# Fitting an antibody to the helix and loops of an ArsR regulator

The antibody Fv in this study covers a mixed surface on a bacterial ArsR family transcriptional regulator: a proline-rich loop, a helix with an isoleucine among polar neighbours, and a turn between strands that presents lysine and tryptophan.

Target sequence: MINKRILDINKALSNATRINILKWLKDPEGNFPPHKDLGHFNDGVCGQNIQIKSGLSQPTISHYLSGMHRAGLLISTRHGKWTYFKRNEKVIKEYLNTLHQEL

Starting Fv: VH: EVQLVQSGAEVKKPGSSVKVSCKASGGTFRNSGFSWVRQAPGQGLEWMGGILPFYDKTNYAQKFQGRVTITADESTSTAYMELSSLRSEDTAVYYCARTDNIGFQIESWGQGTLVTVSS VL: NFMLTQPHSVSESPGKTVTISCTRSSGSIGDYNVYWYQQRPGSAPTTVIYRDDKRPSGVPDRFSGSIDSSSNSASLTISGLKTEDEADYYCQSPDLDPITLVFGGGTKLTVL

The predicted pose of the binder on its target:
């Protein structure tokens, strides 16, 4: 479990934009305009807003977010036609603790 | 209520440029997008492009790429559209439209600005 | 990239019901929201339906929107037609990548 999860997270974070997505999601209110429909960031940030901020194509960002979610770094929630992403703080904390102990 | 007030009608010669302004009141300017949509006489609505001020990002319809410039000035709550190298077929009513923060939903329309291109 | 196709014109008598179709040429109509605008002669468009089936404040409940996935189309339905409903109607849906707004060609509604 730990070895596979750690390797999956390492692969997901081997890209500057994917690291930046985690950084932006630390402070949604400082990095993104308020959601029109939800009015809050409790379930994270809409994938469309993440794509716009990244400046990358929609297929690229969709691939990135899917990979980060599959690695356990992101929690996704669907509202209507849109998917919202937030940090999985438990997984990120466990990953950082493991790196601290092993490296 | 959000209101959009555009600059007045213009008559232009072929080869010149026109810059139309769109003053927004109500809401928070940087949290909205602004699109420009034109309508030639007797024709349908044609999207030209838009801007998302929060991100300072613009997108243009392929047909207008290279001739249109869309900008926004948060300090005056005003969006602008400039169309260069005008031709007679650019004679149209030009609408600004306020959108949501990703540019998908038009929430309100300006009154329109007639631009006539004639020799 | 896709197109939205509307009939060029429709007509119906006062008090009756009319439906205006908006067919998407590629991709699923259900993946993005559909918007409907009314435009009377000499006036700016106004929104009558947003996000497939919702009415803005002030729009009568005789205006309704719907999505039909099997025909890959959206519809605007106006019941209890009144002469003031005579206008041009446009559907619109966004494309993503790059972000663009795609309008249908428009439908002239005549109330006879």
């Amino acid at each position: 479990m730990i070895n596979k999860r750690i390797l999956d997270i390492n692969k997901a974070l081997s890209n500057a934009t994917r690291i930046n997505i985690l950084k932006w999601l630390k402070d949604p209110e400082g990095n993104f305009p308020p959601h029109k429909d939800l009015g809050h960031f409790n379930d994270g940030v809409c994938g469309q807003n993440i794509q716009i901020k990244s400046g990358l194509s929609q297929p690229t960002i969709s691939h990135y977010l899917s990979g980060m979610h599959r690695a356990g770094l992101l929690i996704s929630t669907r509202h209507g036609k849109w998917t919202y992403f937030k940090r999985n703080e438990k997984v990120i904390k466990e990953y950082l603790n493991t790196l601290h102990q092993e490296l | 209520e959000v209101q959009l007030v555009q600059s007045g009608a213009e008559v232009k010669k072929p080869g010149s440029s026109v810059k139309v302004s769109c003053k927004a009141s109500g809401g928070t300017f940087r949290n909205s997008g602004f699109s420009w949509v034109r309508q030639a006489p007797g024709q349908g609505l044609e999207w030209m492009g838009g801007i998302l001020p929060f991100y300072d990002k613009t997108n243009y319809a392929q047909k207008f790429q290279g001739r249109v410039t869309i900008t926004a000035d948060e300090s005056t709550s005003t969006a602008y559209m400039e169309l260069s190298s005008l031709r007679s077929e650019d004679t149209a009513v030009y609408y600004c439209a306020r959108t949501d923060n990703i540019g998908f939903q038009i929430e309100s329309w300006g009154q329109g600005t007639l631009v006539t291109v004639s020799s | 990239n896709f197109m939205l196709t509307q009939p060029h014109s429709v007509s119906e008598s006062p008090g009756k019901t009319v439906t205006i179709s908006c067919t998407r040429s590629s991709g699923s109509i259900g993946d993005y929201n559909v918007y409907w605008y009314q435009q009377r002669p000499g006036s700016a468009p106004t929104t009558v339906i947003y996000r497939d089936d919702k009415r803005p404040s002030g729009v009568p409940d005789r205006f309704s929107g719907s999505i039909d996935s099997s025909s890959n189309s959206a519809s605007l339905t106006i019941s209890g037609l009144k002469t003031e409903d005579e206008a041009d109607y446009y559907c619109q849906s966004p494309d993503l990548d790059p972000i663009t707004l795609v309008f249908g060609g428009g439908t002239k509604l005549t109330v006879l």

All structures and outcomes are computed rather than measured, with each swap judged by its predicted interface. Binder residues are marked HC (heavy chain) or LC (light chain), and unmarked residues are the target's. Numbering runs sequentially along each chain. Each mutant is compared with the parent, the best design so far, and its swaps are kept only if it ranks higher.

## The helix edge and the Lys81 turn

What happens on changing HC Lys57 to Glu?

Result: Predicted affinity is far lower. The lysine rests against Ile52, whereas the mutant cannot be placed reliably on the target. Charge reversal may be responsible, but there are no dependable new contacts to check.

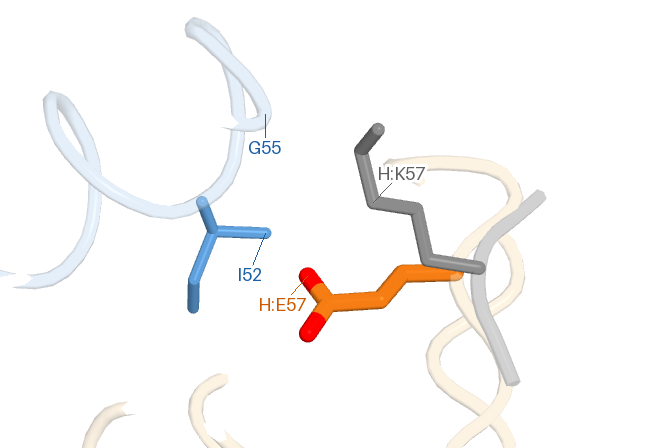
HC Lys57 to Glu, overlaid on the parent's pose near Ile52 and Gly55, with the old side chain gray, the new orange and target residues blue. Only one of the repeated predictions is pictured each time, with dashes for its possible hydrogen bonds; the text counts only contacts that most of the models share.

How does LC Asn33 to Tyr fare?

Result: The mutant ranks higher and becomes the parent. Asparagine only grazes Lys81 and Trp82, while tyrosine lies against both and hydrogen-bonds to the Lys81 backbone. Its ring probably fills space the shorter side chain leaves open. HC Ile102 also gains contact with Asn49.

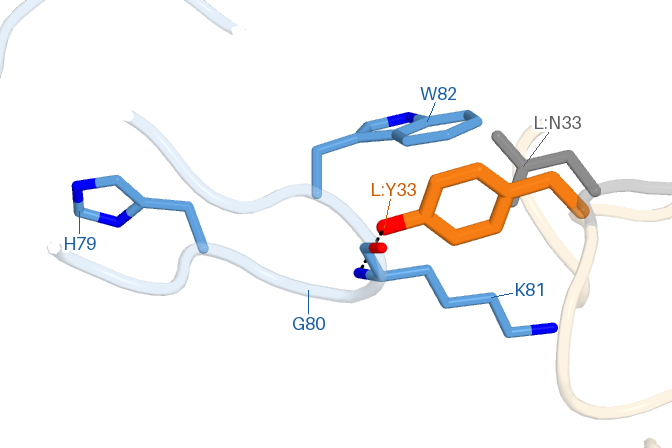
LC Asn33 to Tyr beside Lys81 and Trp82.

## The proline loop and the rim around Gln58

What does HC Asn101 to Ser do?

Result: Predicted affinity is about the same. Serine keeps the Pro33 contact but loses a hydrogen bond to the Pro34 backbone, suggesting that this bond adds little.

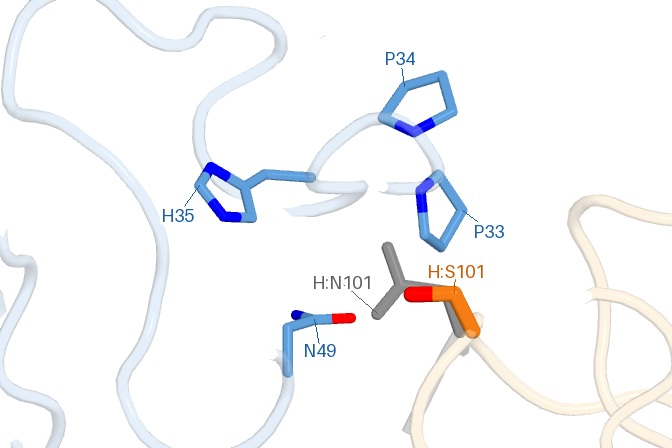
HC Asn101 to Ser near Pro33 and Pro34.

Does LC Asp97 to Asn matter?

Result: The ranking hardly moves. The amide preserves a hydrogen bond to the Gln58 backbone, so the charge seems dispensable. Packing against Ser57 and Gln58 fades, while HC Ile102 reaches Trp82.

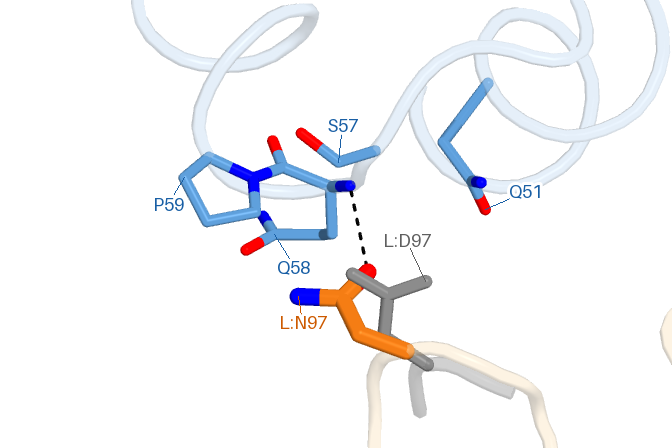
LC Asp97 to Asn beside Ser57 and Gln58.

What about LC Gly30 to Asp with LC Leu96 to Glu?

Result: The modelled interaction gets stronger, and both swaps are kept. Neither acid makes much direct contact, so the cause is unclear. The backbone hydrogen bond to Lys81 shifts from LC Gly30 to LC Ile29. LC Pro98 settles against Gln51 and Ile52, while HC Lys57 and LC Ile99 leave Ile52.

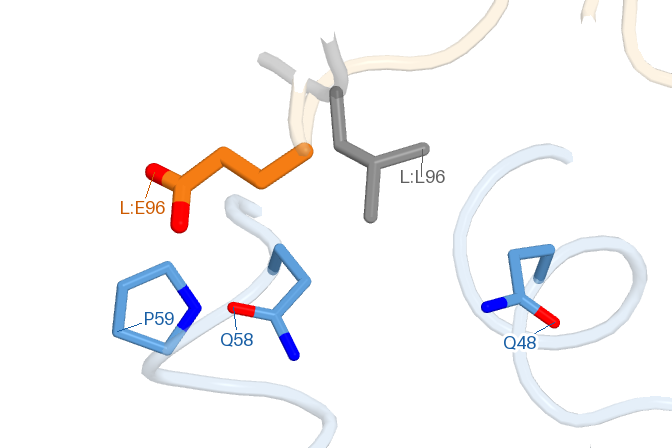
LC Leu96 to Glu near Gln48, Gln58 and Pro59.

How do HC Glu107 to Asp and LC Glu96 to Ser perform together?

Result: The mutant ranks about level with the parent. The shorter HC acid packs less against Lys36 but retains their salt bridge, and LC position 96 remains peripheral. HC Asn101 adds a hydrogen bond to Asn49.

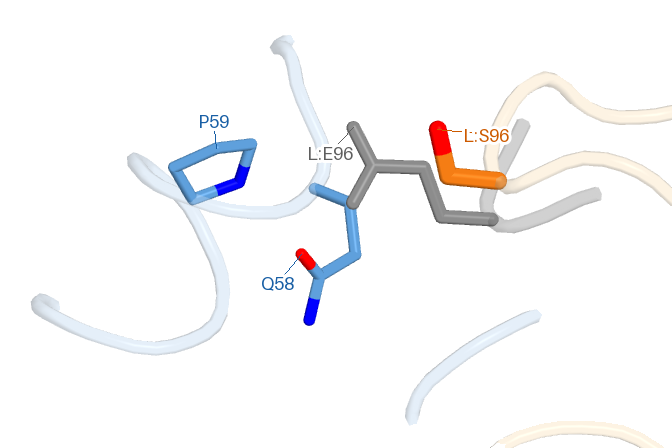
LC Glu96 to Ser near Gln58 and Pro59.

What follows from HC Asn101 to Ser, LC Asp30 to Gly and LC Tyr33 to Asn?

Result: Predicted affinity is lower. LC position 33 loses its Trp82 contact and its bond to the Lys81 backbone, while LC Gly30 takes back the Lys81 bond from LC Ile29. Serine again drops the Pro34 bond, but that swap is neutral alone, making the LC reversions the likelier cause.

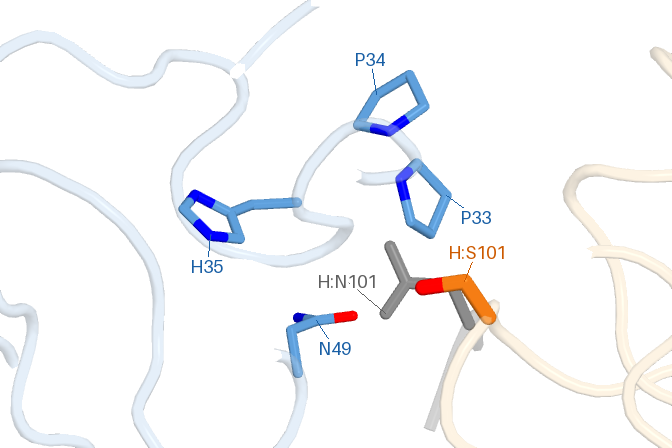
HC Asn101 to Ser with Pro33, Pro34, His35 and Asn49.

What comes of pairing HC Asn31 to Leu with LC Pro98 to Arg?

Result: The modelled interaction gets weaker. Leucine adds Pro33 to the existing Pro34 contact, but arginine gives up proline's fit against Gln51 and Ile52. Losing that compact, rigid ring is a plausible cost, though neither swap is tested alone.

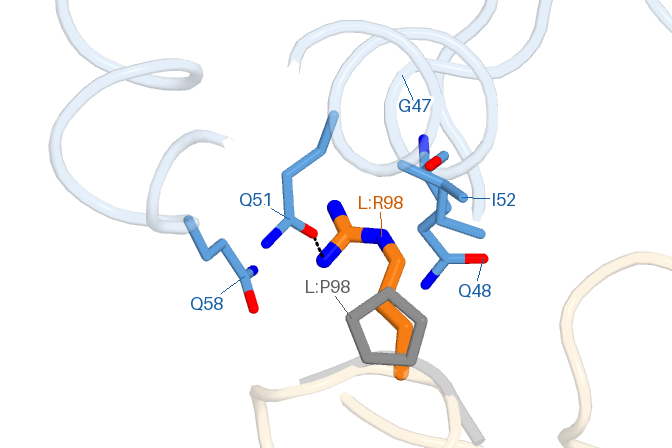
LC Pro98 to Arg near Gln51 and Ile52.

## The helix face and Trp82

Where do HC Asn31 to Lys, HC Phe54 to Tyr and HC Ile102 to Gly lead?

Result: This mutant ranks far lower. Lysine leaves Pro34, while tyrosine keeps the ring's contacts and adds a hydrogen bond to the Phe32 backbone. Glycine surrenders nearly all of isoleucine's packing against Gln48, Asn49 and Ile52, and LC Pro98 loses Gln51. A hollow against the helix may explain much of the drop.

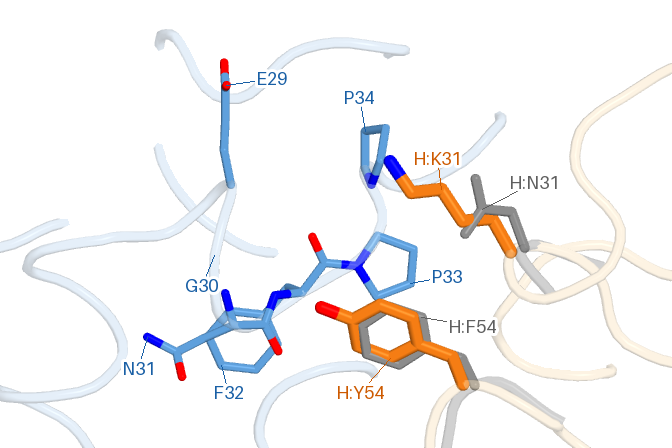
HC Phe54 to Tyr and HC Asn31 to Lys around the target's Asn31, Phe32, Pro33 and Pro34.

What about HC Asn101 to Ser, LC Pro94 to Glu and LC Asp97 to Asn?

Result: Predicted affinity is higher, and all three enter the parent. LC Pro94 has no lasting target contact, but glutamate lies against Trp82 and hydrogen-bonds to it, as suits a ring with an NH donor. LC Tyr33 also reaches Gly80. The other swaps are individually neutral in an earlier parent, which points to glutamate without isolating it.

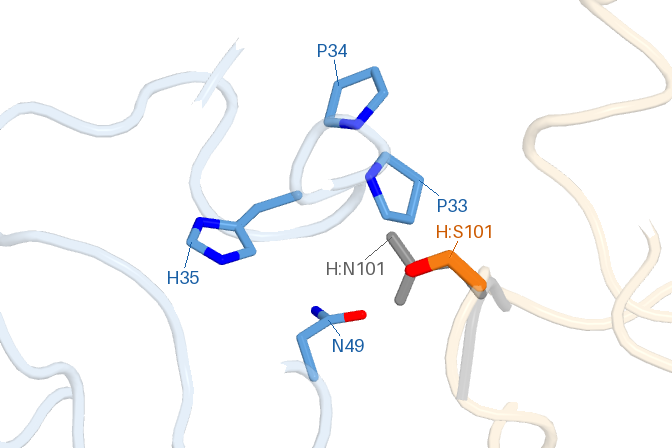
HC Asn101 to Ser beside Pro33, Pro34 and His35.

How does the design respond to HC Tyr55 to Ala with LC Tyr32 to Arg?

Result: The modelled interaction gets much weaker. HC Tyr55 spans Pro33, Ile52 and Lys53 and hydrogen-bonds to Asn49, whereas alanine merely brushes Ile52. LC Glu94 also loses Trp82. The backbone bond from LC position 32 to Lys81 survives, so the missing HC ring is the stronger suspect.

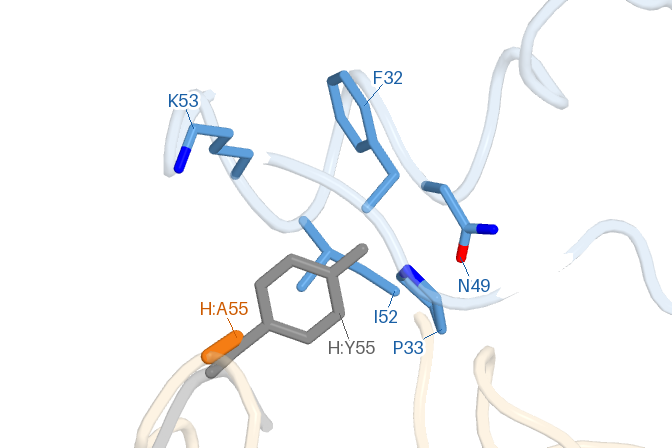
HC Tyr55 to Ala among Pro33, Asn49, Ile52 and Lys53.

## The charged edge at Asp37

What is the effect of LC Arg51 to Thr?

Result: Predicted affinity is essentially unchanged. Arginine forms a salt bridge with Asp37, and threonine makes no stable target contact. Perhaps the bridge only just repays the cost of taking both charges out of water.

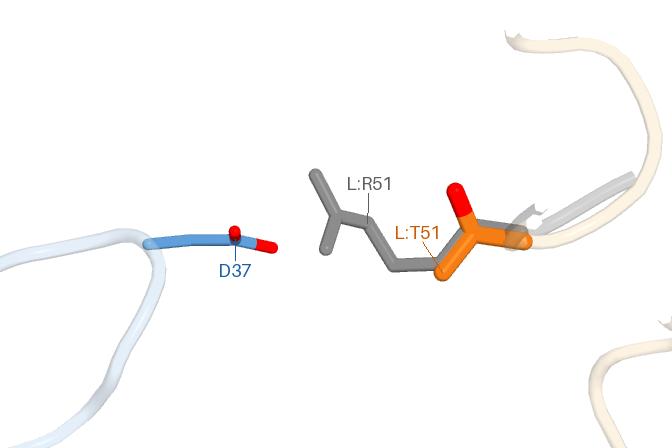
LC Arg51 to Thr opposite Asp37.

And LC Arg51 to His?

Result: This too ranks alongside the parent. A hydrogen bond to Asp37 replaces the salt bridge, again suggesting a tolerant position.

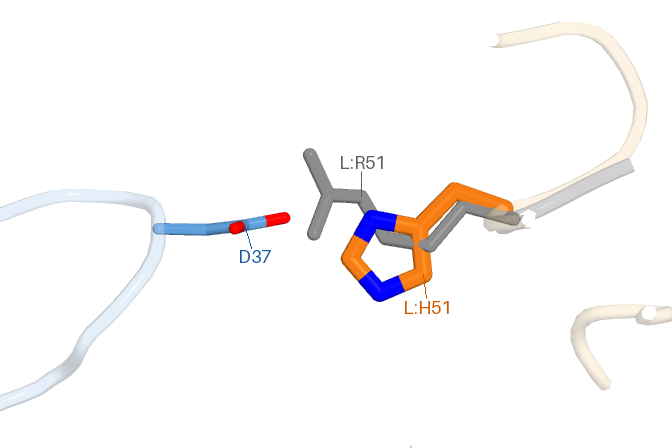
LC Arg51 to His opposite Asp37.

## Around Ile52 and out to Arg78

What happens with HC Tyr55 to Pro plus LC Asp31 to Thr?

Result: Predicted affinity is far lower. The swaps remove the ring linking loop and helix, along with an acid paired with Arg78. Proline may also distort the binder's loop, but no trustworthy arrangement of the complex emerges to show this.

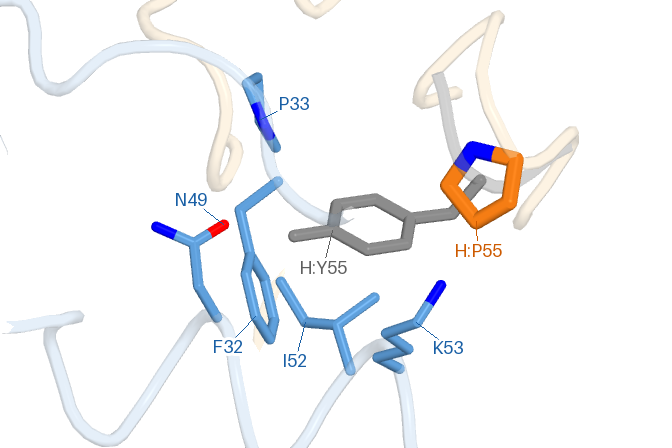
HC Tyr55 to Pro, overlaid on the parent's pose near Pro33, Asn49 and Ile52.

How do HC Asn31 to Arg, HC Ile102 to Gly and LC Asp30 to Gly fare?

Result: The mutant ranks much lower. HC Ile102 touches Cys46, Gln48, Asn49, Ile52 and Trp82, but glycine only skims Ile52, again suggesting a costly hollow. Arginine loses most contact with the proline loop, LC Glu94 loses Trp82 and LC Pro98 loses Gln51, although LC Gly30 regains its Lys81 bond.

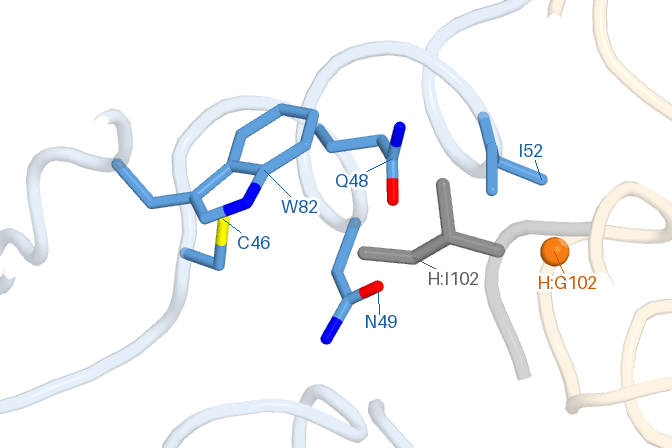
HC Ile102 to Gly among Gln48, Asn49, Ile52 and Trp82.

What does HC Ile102 to Val do?

Result: The modelled interaction gets stronger, giving a new parent. Valine lets go of Cys46 but keeps the other contacts, and HC Lys57 gains a hydrogen bond to the Ile52 backbone. A slightly smaller branched side chain may let the surfaces sit closer.

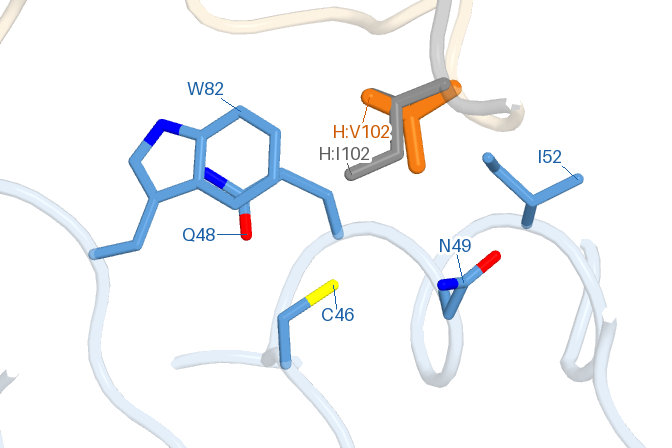
HC Ile102 to Val near Cys46, Asn49, Ile52 and Trp82.

What about HC Ser101 to Asp, LC Asp31 to Tyr and LC Arg51 to Lys?

Result: Predicted affinity holds roughly steady. The new aspartate hydrogen-bonds to Asn49 and the Lys36 backbone, and lysine preserves the Asp37 salt bridge, but tyrosine forfeits the one to Arg78. Gains and losses may cancel, or each may be small.

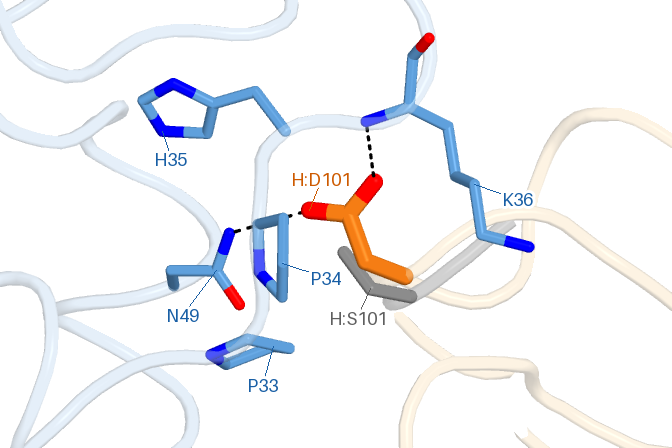
HC Ser101 to Asp beside Pro33, His35, Lys36 and Asn49.

How does HC Tyr55 to Gln turn out?

Result: It ranks far lower. With the tyrosine gone from Pro33, Asn49, Ile52 and Lys53, the binder's placement becomes uncertain. Glutamine can form hydrogen bonds, so the broad aromatic ring is probably what it cannot replace.

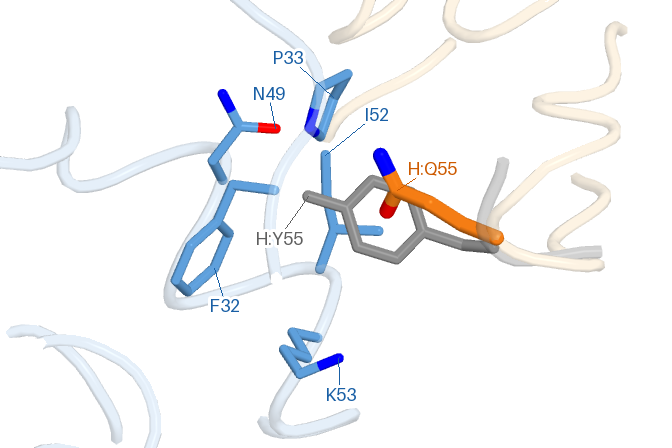
HC Tyr55 to Gln, overlaid on the parent's pose near Pro33, Asn49, Ile52 and Lys53.

## The whole interface

The best design is the parent produced by HC Ile102 to Val. It also carries HC Ser101, LC Asp30, LC Tyr33, LC Glu94, LC Glu96 and LC Asn97. It ranks far above the start, with a confidently predicted interface.

Final Fv: VH: EVQLVQSGAEVKKPGSSVKVSCKASGGTFRNSGFSWVRQAPGQGLEWMGGILPFYDKTNYAQKFQGRVTITADESTSTAYMELSSLRSEDTAVYYCARTDSVGFQIESWGQGTLVTVSS VL: NFMLTQPHSVSESPGKTVTISCTRSSGSIDDYYVYWYQQRPGSAPTTVIYRDDKRPSGVPDRFSGSIDSSSNSASLTISGLKTEDEADYYCQSEDENPITLVFGGGTKLTVL

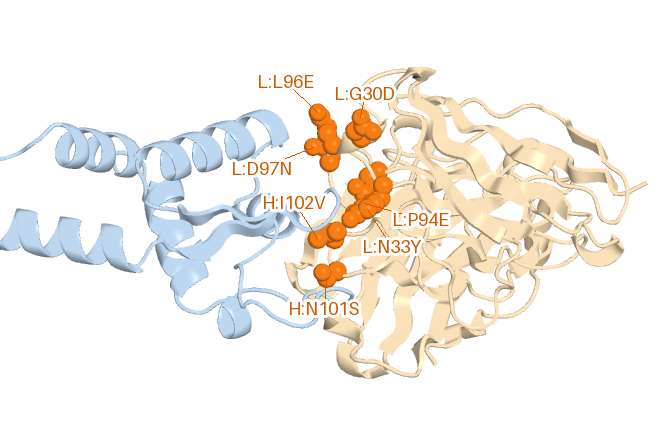
The final complex, with the target pale blue, the binder pale orange and side chains that differ from the start as orange spheres.

Against the helix, the predictions favor an aromatic HC Tyr55 reaching across to Pro33, and a compact hydrophobic residue at HC position 102, with valine ahead of isoleucine. They also support keeping HC Lys57 and, less certainly, LC Pro98 beside Ile52.

At Lys81 and Trp82, they favor side chains that both pack and hydrogen-bond: LC Tyr33 and probably LC Glu94. The acids at LC positions 30 and 96 rank higher as a pair, though their separate roles are unresolved. HC position 101 and LC positions 51 and 97 tolerate the polar alternatives tried.

The predictions argue against replacing HC Tyr55 with a non-aromatic residue or reversing the charge of HC Lys57. On the evidence of combined swaps, they also disfavor glycine at HC position 102.